Scientist: The target is a SWIM-type domain-containing protein from Lichtheimia, possibly just one domain of it.

Target sequence: MAEETHYALQLVDTLFEELAASKELTIEHAHRLHEVFETKLQESFYLIDNNAVERAICQAGRVIYRVSDACFQKDDRPNTWYTCFLDPRYCSCAEFRNATLCDRSTVMCRHILAVALVDALDLLSGQEPIDDEEFAEIMYRWTL

Starting 80-residue minibinder: SRVRAIYNRTFSIALSGSFRSLFRLARIIERLERRGWAPLDDEEEVYEIKFNGKVQKRVSRKFGEEALRRLAAEEAAEAQ

The predicted pose of the binder on its target:
């Protein structure tokens, strides 16, 4: 288990390093990502395609994300936002919490995977940093 | 049939926007190759498959048309 998890994490890290260097998701990258993430990859792409990933970044370089599952929900339900970080990897969703309780801290939910793709491909590059006081307010709101 | 060696006659198949469409196409290409379809053969016409302006793969017309037909069918089925 530890060796298999280690190789899978190395493969994932290599793939994301390649994506970050090229800023391009190729067909080959999609195949390799699918071998690891299976249905989570489809769900993450759906989140990205529906603009479900939001980022706040301050001038000091701190980053926080939130992800909406609204595209997976039926009408009338409140929009649920999940708070994500990449370093360390964290998501406020139940899947991440349950994985942590089972000592499966390497599990990536669809939300963290979508955030990692958005970050590596720099899909929000047009977003200007905000000042640190505004970032602190967002940080407080998104972590409630 | 082959096109003459005037090489700037490359036909393009462009995909715009959707990462899900790129993913579906990647899966379709994989399945075609596993079933023995050659991505390039003796056909004279070469299709470029592009995503957001970047060439992803060069294929024969026959392969490209079949891949796009399957993509359209899968996207239509999802819309139902």
């Amino acid at each position: 288990m530890a060796e298999e998890t280690h190789y899978a994490l190395q493969l994932v890290d290599t793939l994301f390093e390649e994506l970050a260097a090229s800023k391009e998701l190729t067909i080959e990258h999609a195949h390799r990502l699918h071998e690891v993430f299976e249905t989570k990859l489809q769900e993450s792409f759906y989140l990205i395609d529906n603009n479900a990933v939001e980022r706040a970044i301050c001038q000091a370089g701190r980053v926080i994300y939130r992800v909406s599952d609204a595209c997976f929900q039926k009408d009338d339900r409140p929009n649920t936002w999940y708070t994500c970080f990449l370093d360390p990897r964290y998501c406020s969703c139940a899947e991440f919490r349950n994985a942590t309780l089972c000592d499966r801290s390497t599990v990536m939910c669809r939300h963290i995977l979508a955030v990692a793709l958005v970050d590596a491909l720099d899909l929000l590059s047009g977003q200007e940093p905000i000042d640190d006081e505004e970032f602190a307010e967002i940080m407080y709101r998104w972590t409630l | 049939s082959r096109v003459r060696a005037i090489y700037n006659r490359t036909f393009s198949i462009a995909l715009s926007g959707s990462f899900r469409s790129l993913f579906r196409l990647a899966r379709i290409i994989e399945r075609l190759e596993r079933r023995g379809w050659a991505p390039l053969d003796d056909e004279e016409e070469v299709y470029e498959i592009k995503f957001n302006g970047k060439v992803q793969k060069r294929v024969s017309r026959k392969f490209g048309e079949e891949a796009l037909r399957r993509l359209a069918a899968e996207e239509a089925a999802e819309a139902q």

What is the site like?

Colleague: It is mostly helical, mixing nonpolar target residues such as I27 and F45 with polar ones such as H31 and D49. All structures and outcomes here are computed predictions, with nothing measured in a lab.

Scientist: What does S to T at position 18, in a binder loop, do?

Colleague: The starting design has no reliable pose, so S18 has no contacts to assign. Predicted affinity is about the same. The pose remains uncertain, and serine stays.

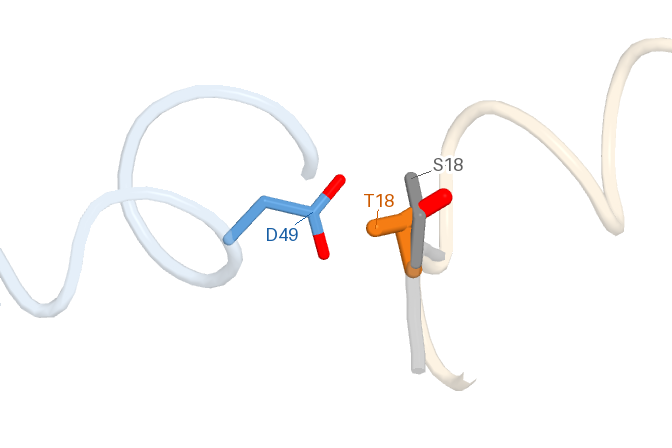
S to T at position 18 near target D49, with the old side chain gray, the new one orange and the target blue. Throughout, dashed lines are the polar contacts of just the one model drawn; the discussion ignores those that don't recur across predictions.

Scientist: And F to K at position 19, in the binder's first helix?

Colleague: F19's partners are likewise unknown. This variant is a poorer predicted binder and is dropped. It has no dependable pose either, so the cost of losing a nonpolar ring is only a guess.

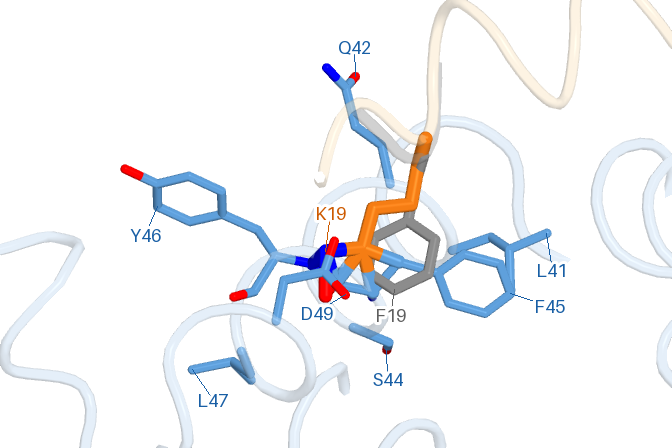
F to K at position 19, with the old binder overlaid on the new pose, near target F45, Y46 and D49.

Scientist: What about F to Q at position 19 with L to E at position 22?

Colleague: Neither helix residue has known contacts. Predicted affinity decreases, so the start stands. Placement is still unresolved; lost hydrophobic surface may matter, but neither mutation can be singled out.

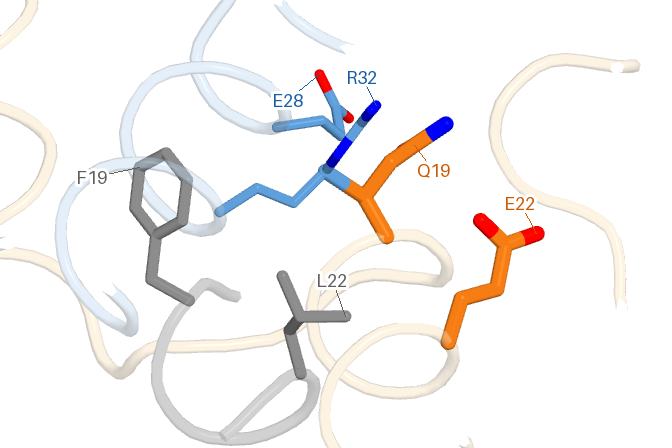
F to Q at position 19 and L to E at position 22, with the old binder overlaid on the new pose, near target E28 and R32.

Scientist: Further along that helix, E to S at position 30?

Colleague: E30 cannot be placed against the target. Predicted binding hardly changes on removing its charge. No clear pose emerges, and glutamate stays.

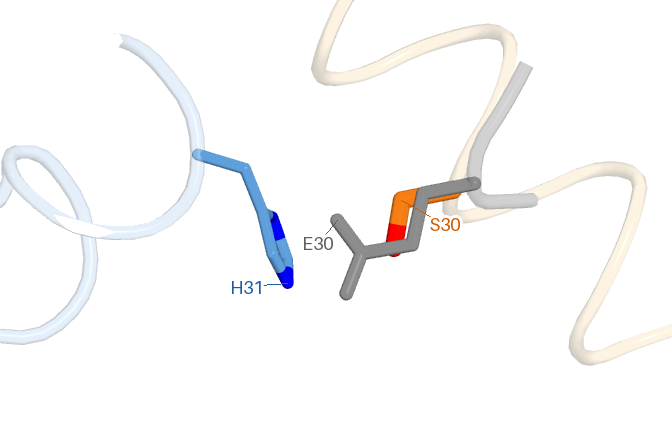
E to S at position 30, beside target H31.

Scientist: How about S to E at position 12, in the first strand, with F to L at position 23, in the first helix?

Colleague: Again, the old contacts are unknown. This variant is a better predicted binder and becomes the best design so far. It has a credible pose, with binder L23 nestled against target A30, H34, L41, Q42 and F45, while E12 makes no lasting contact. Leucine may fit there better than a bulky ring, though the mutations are not separated.

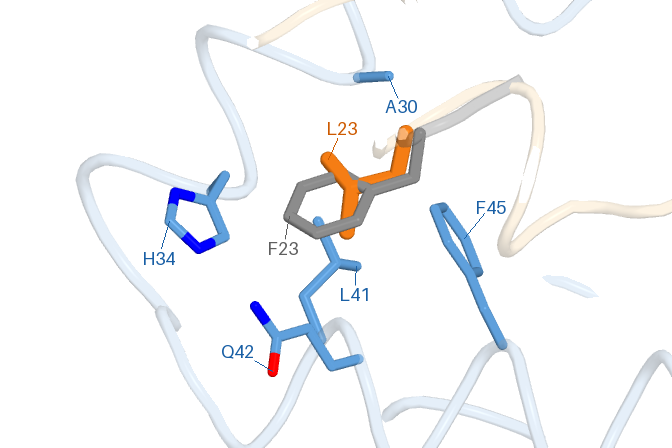
F to L at position 23, among target A30, H34, L41, Q42 and F45.

Scientist: From there, A to E at position 26 with E to R at position 30?

Colleague: Binder A26 rests against target I27, and E30 against target H31. Predicted affinity decreases sharply, and both mutations are discarded. The pose becomes unreliable. A charge beside nonpolar I27 could be costly, as could arginine beside histidine.

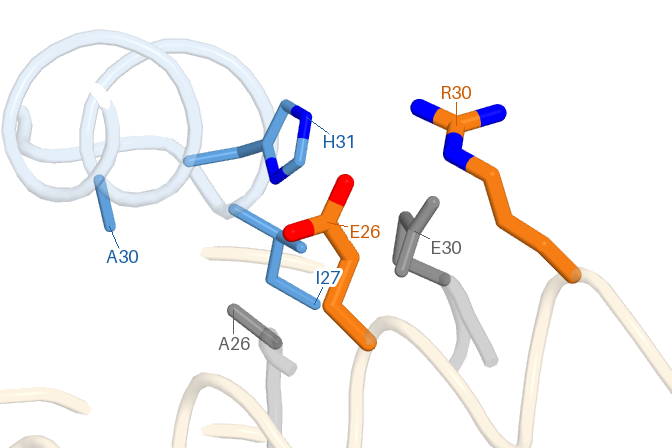
A to E at position 26 and E to R at position 30, near target I27, A30 and H31.

Scientist: What does L to R at position 23 do?

Colleague: Binder L23 occupies the patch around target L41 and F45. The variant is predicted to bind far more weakly, so leucine stays. No trustworthy pose remains, probably because a long, charged side chain suits this largely nonpolar patch badly.

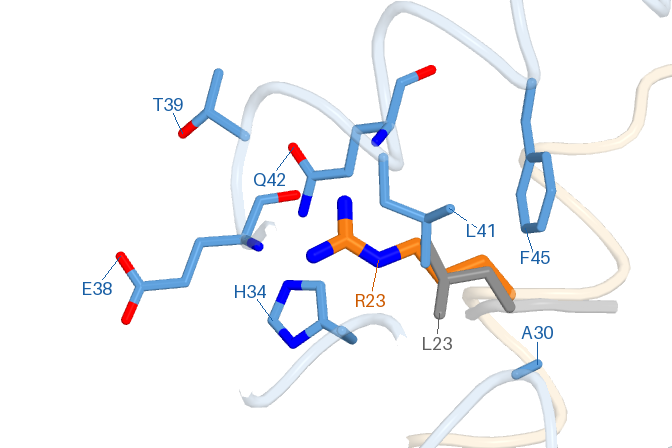
L to R at position 23, overlaid on the earlier pose, near target H34, L41 and F45.

Scientist: And R to E at position 20, in the same helix?

Colleague: Binder R20 lies against target F45 and Y46, with a backbone hydrogen bond to target D49. Predicted affinity is roughly unchanged, and arginine stays. Glutamate loses the packing and puts like charge near D49, but keeps the backbone bond, which may matter more than the side chain.

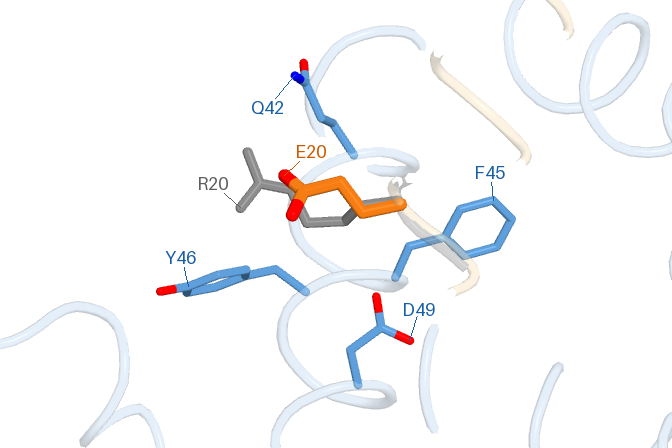
R to E at position 20, near target Q42, F45, Y46 and D49.

Scientist: What about F to T at both position 19 and position 51, the latter in the second strand?

Colleague: Binder F19 sits among target L25, F45, I48, L121 and L123, its backbone hydrogen-bonding to D49. Binder F51 only grazes target L25. The pair is expected to hurt greatly and is dropped. The pose is no longer clear. F19's extensive packing makes its loss the likelier cause, though unproven.

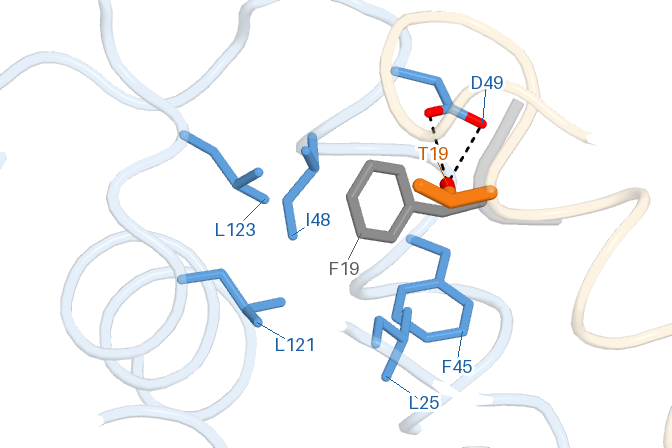
F to T at position 19, among target L25, F45, I48, L121 and L123.

Scientist: Then E to D at position 30 with F to W at position 51?

Colleague: Binder E30 contacts target H31, while F51 brushes target L25. Predicted affinity increases, making this the best design so far. D30 keeps the H31 contact, and W51 now packs against L25. The larger ring may reach further, but either mutation could be responsible.

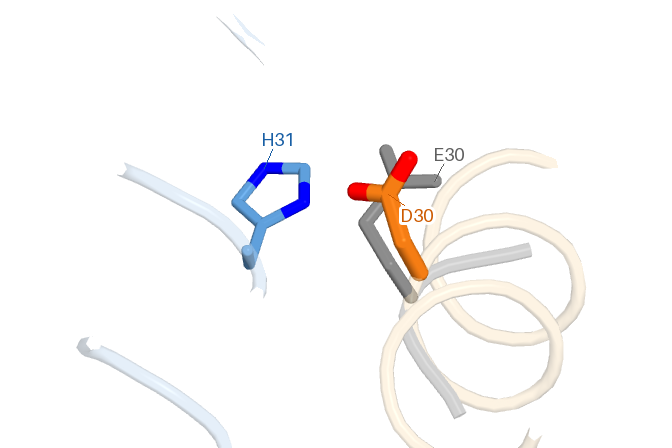
E to D at position 30, beside target H31.

Scientist: What of N to D at position 8, in a binder loop?

Colleague: N8 has no persistent target contact. Predicted binding is about level, so asparagine stays. D8 has none either, but binder W51 loses its packing on target L25, suggesting that contact is not essential.

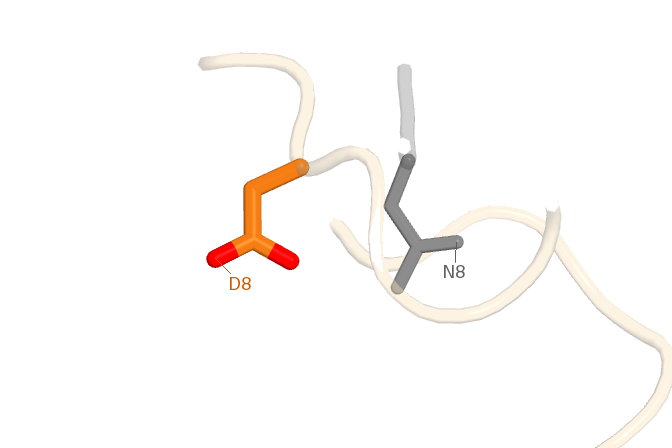
N to D at position 8, with the old binder overlaid on the new pose and no target residue nearby.

Scientist: And S to H at position 18?

Colleague: Binder S18 just skims target D49. The variant is a comparable predicted binder and is not kept. Histidine does lean on D49, so added contact need not bring a gain.

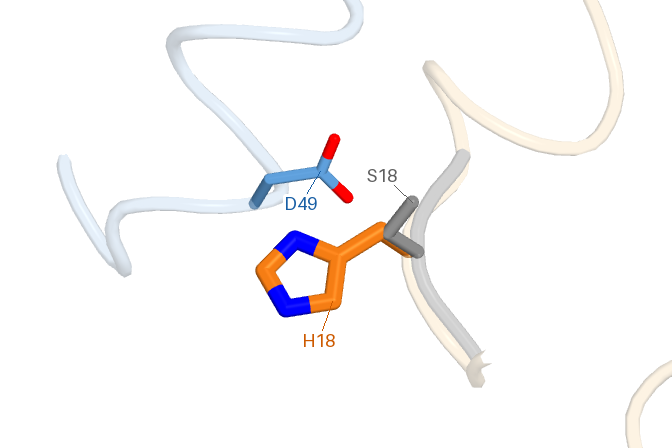
S to H at position 18, beside target D49.

Scientist: How about F to I at position 19 with A to L at position 26?

Colleague: Binder F19 fills the hydrophobic patch around target I48, and A26 meets target I27. This is a much poorer predicted binder and is set aside. It has no reliable pose although both replacements are nonpolar, so shape probably matters: isoleucine may underfill the patch, or leucine may crowd I27.

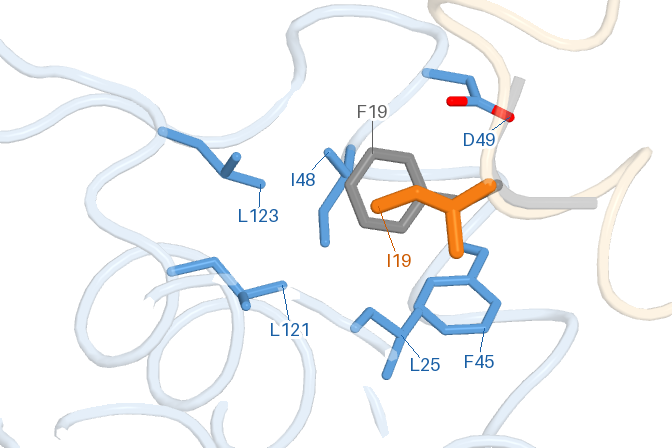
F to I at position 19, among target L25, F45, I48, L121 and L123.

Scientist: What about L to A at position 25, in the binder's first helix?

Colleague: That leucine only grazes target I27. The variant is predicted to bind far more tightly and becomes the best design so far. Alanine also scarcely reaches I27, but binder L22 gains packing against target A30, and binder A26 against target H31. Removing bulk may let the helix settle closer.

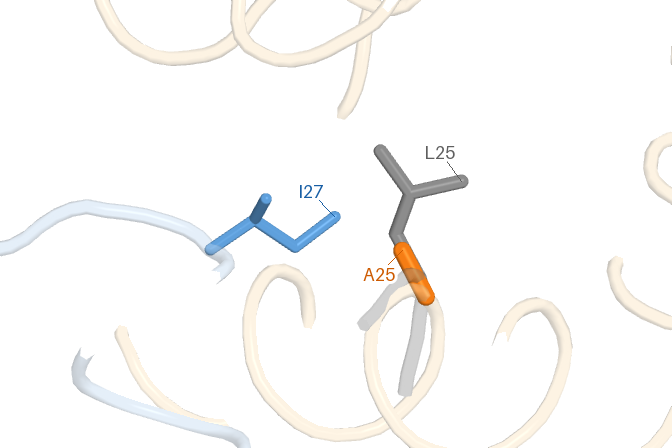
L to A at binder position 25, beside target I27.

Scientist: And N to D at position 8 with L to Q at position 68, in the second helix?

Colleague: Neither binder residue steadily contacts the target. Predicted affinity barely moves, and the pair is not kept. The replacements form no lasting contacts either.

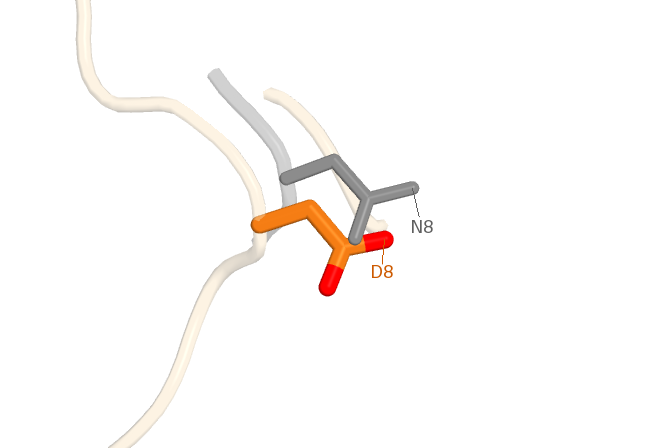
N to D at position 8, with no target residue close enough to draw.

Scientist: What about I to G at loop position 6 with T to V at position 10, in the first strand?

Colleague: Both binder residues lack stable target partners. The mutations are expected to make little difference and are left out. G6 and V10 also lack partners, which probably explains it.

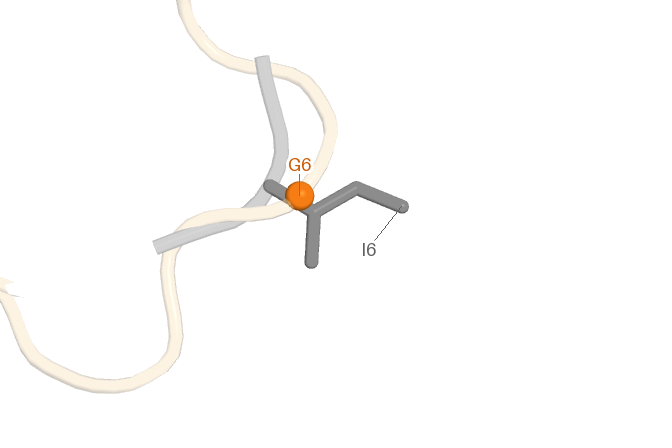
I to G at position 6, with no target residue nearby.

Scientist: And S to A at position 21, in the first helix, with A to L at position 67, in the second?

Colleague: Neither holds a target contact. Predicted binding stays much the same, so the best design so far stands. Nor do the new side chains engage the target.

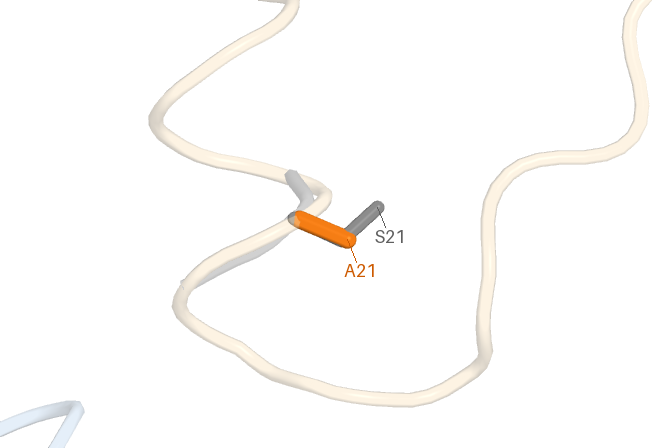
S to A at position 21, with no target residue in range.

Scientist: Which design is best overall?

Colleague: It carries S to E at position 12, F to L at position 23, L to A at position 25, E to D at position 30 and F to W at position 51. It is a far better predicted binder than the start, with a confidently modelled interface.

Final sequence: SRVRAIYNRTFEIALSGSFRSLLRAARIIDRLERRGWAPLDDEEEVYEIKWNGKVQKRVSRKFGEEALRRLAAEEAAEAQ

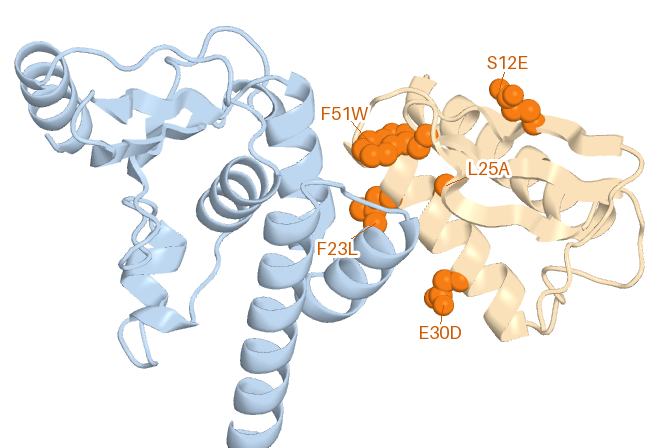
The final complex, with the target pale blue, the binder pale orange and side chains that differ from the start as orange spheres.

Scientist: So what does this target want from a binder?

Colleague: The predictions favor a helix with a closely fitting nonpolar face. Binder position 19 suits phenylalanine, against target L25, F45, I48, L121 and L123. Position 23 suits leucine, near target L41 and F45, while binder L22 covers target I27 and A30. Small alanine is favored at binder position 25, and possibly 26. The backbone at positions 19 and 20 hydrogen-bonds to target D49.

Around that core, binder R27, D30 and W51 meet target H34, H31 and L25, respectively. Binder R34 and K54 form salt bridges with target E35 and E24, and binder Q56 hydrogen-bonds to the backbone of target I27, though the individual value of these contacts is unestablished.

The predictions disfavor charge at binder positions 19 and 23 and, less certainly, smaller branched residues at 19 or larger ones at 26. Variants that change only residues without target contact offer little.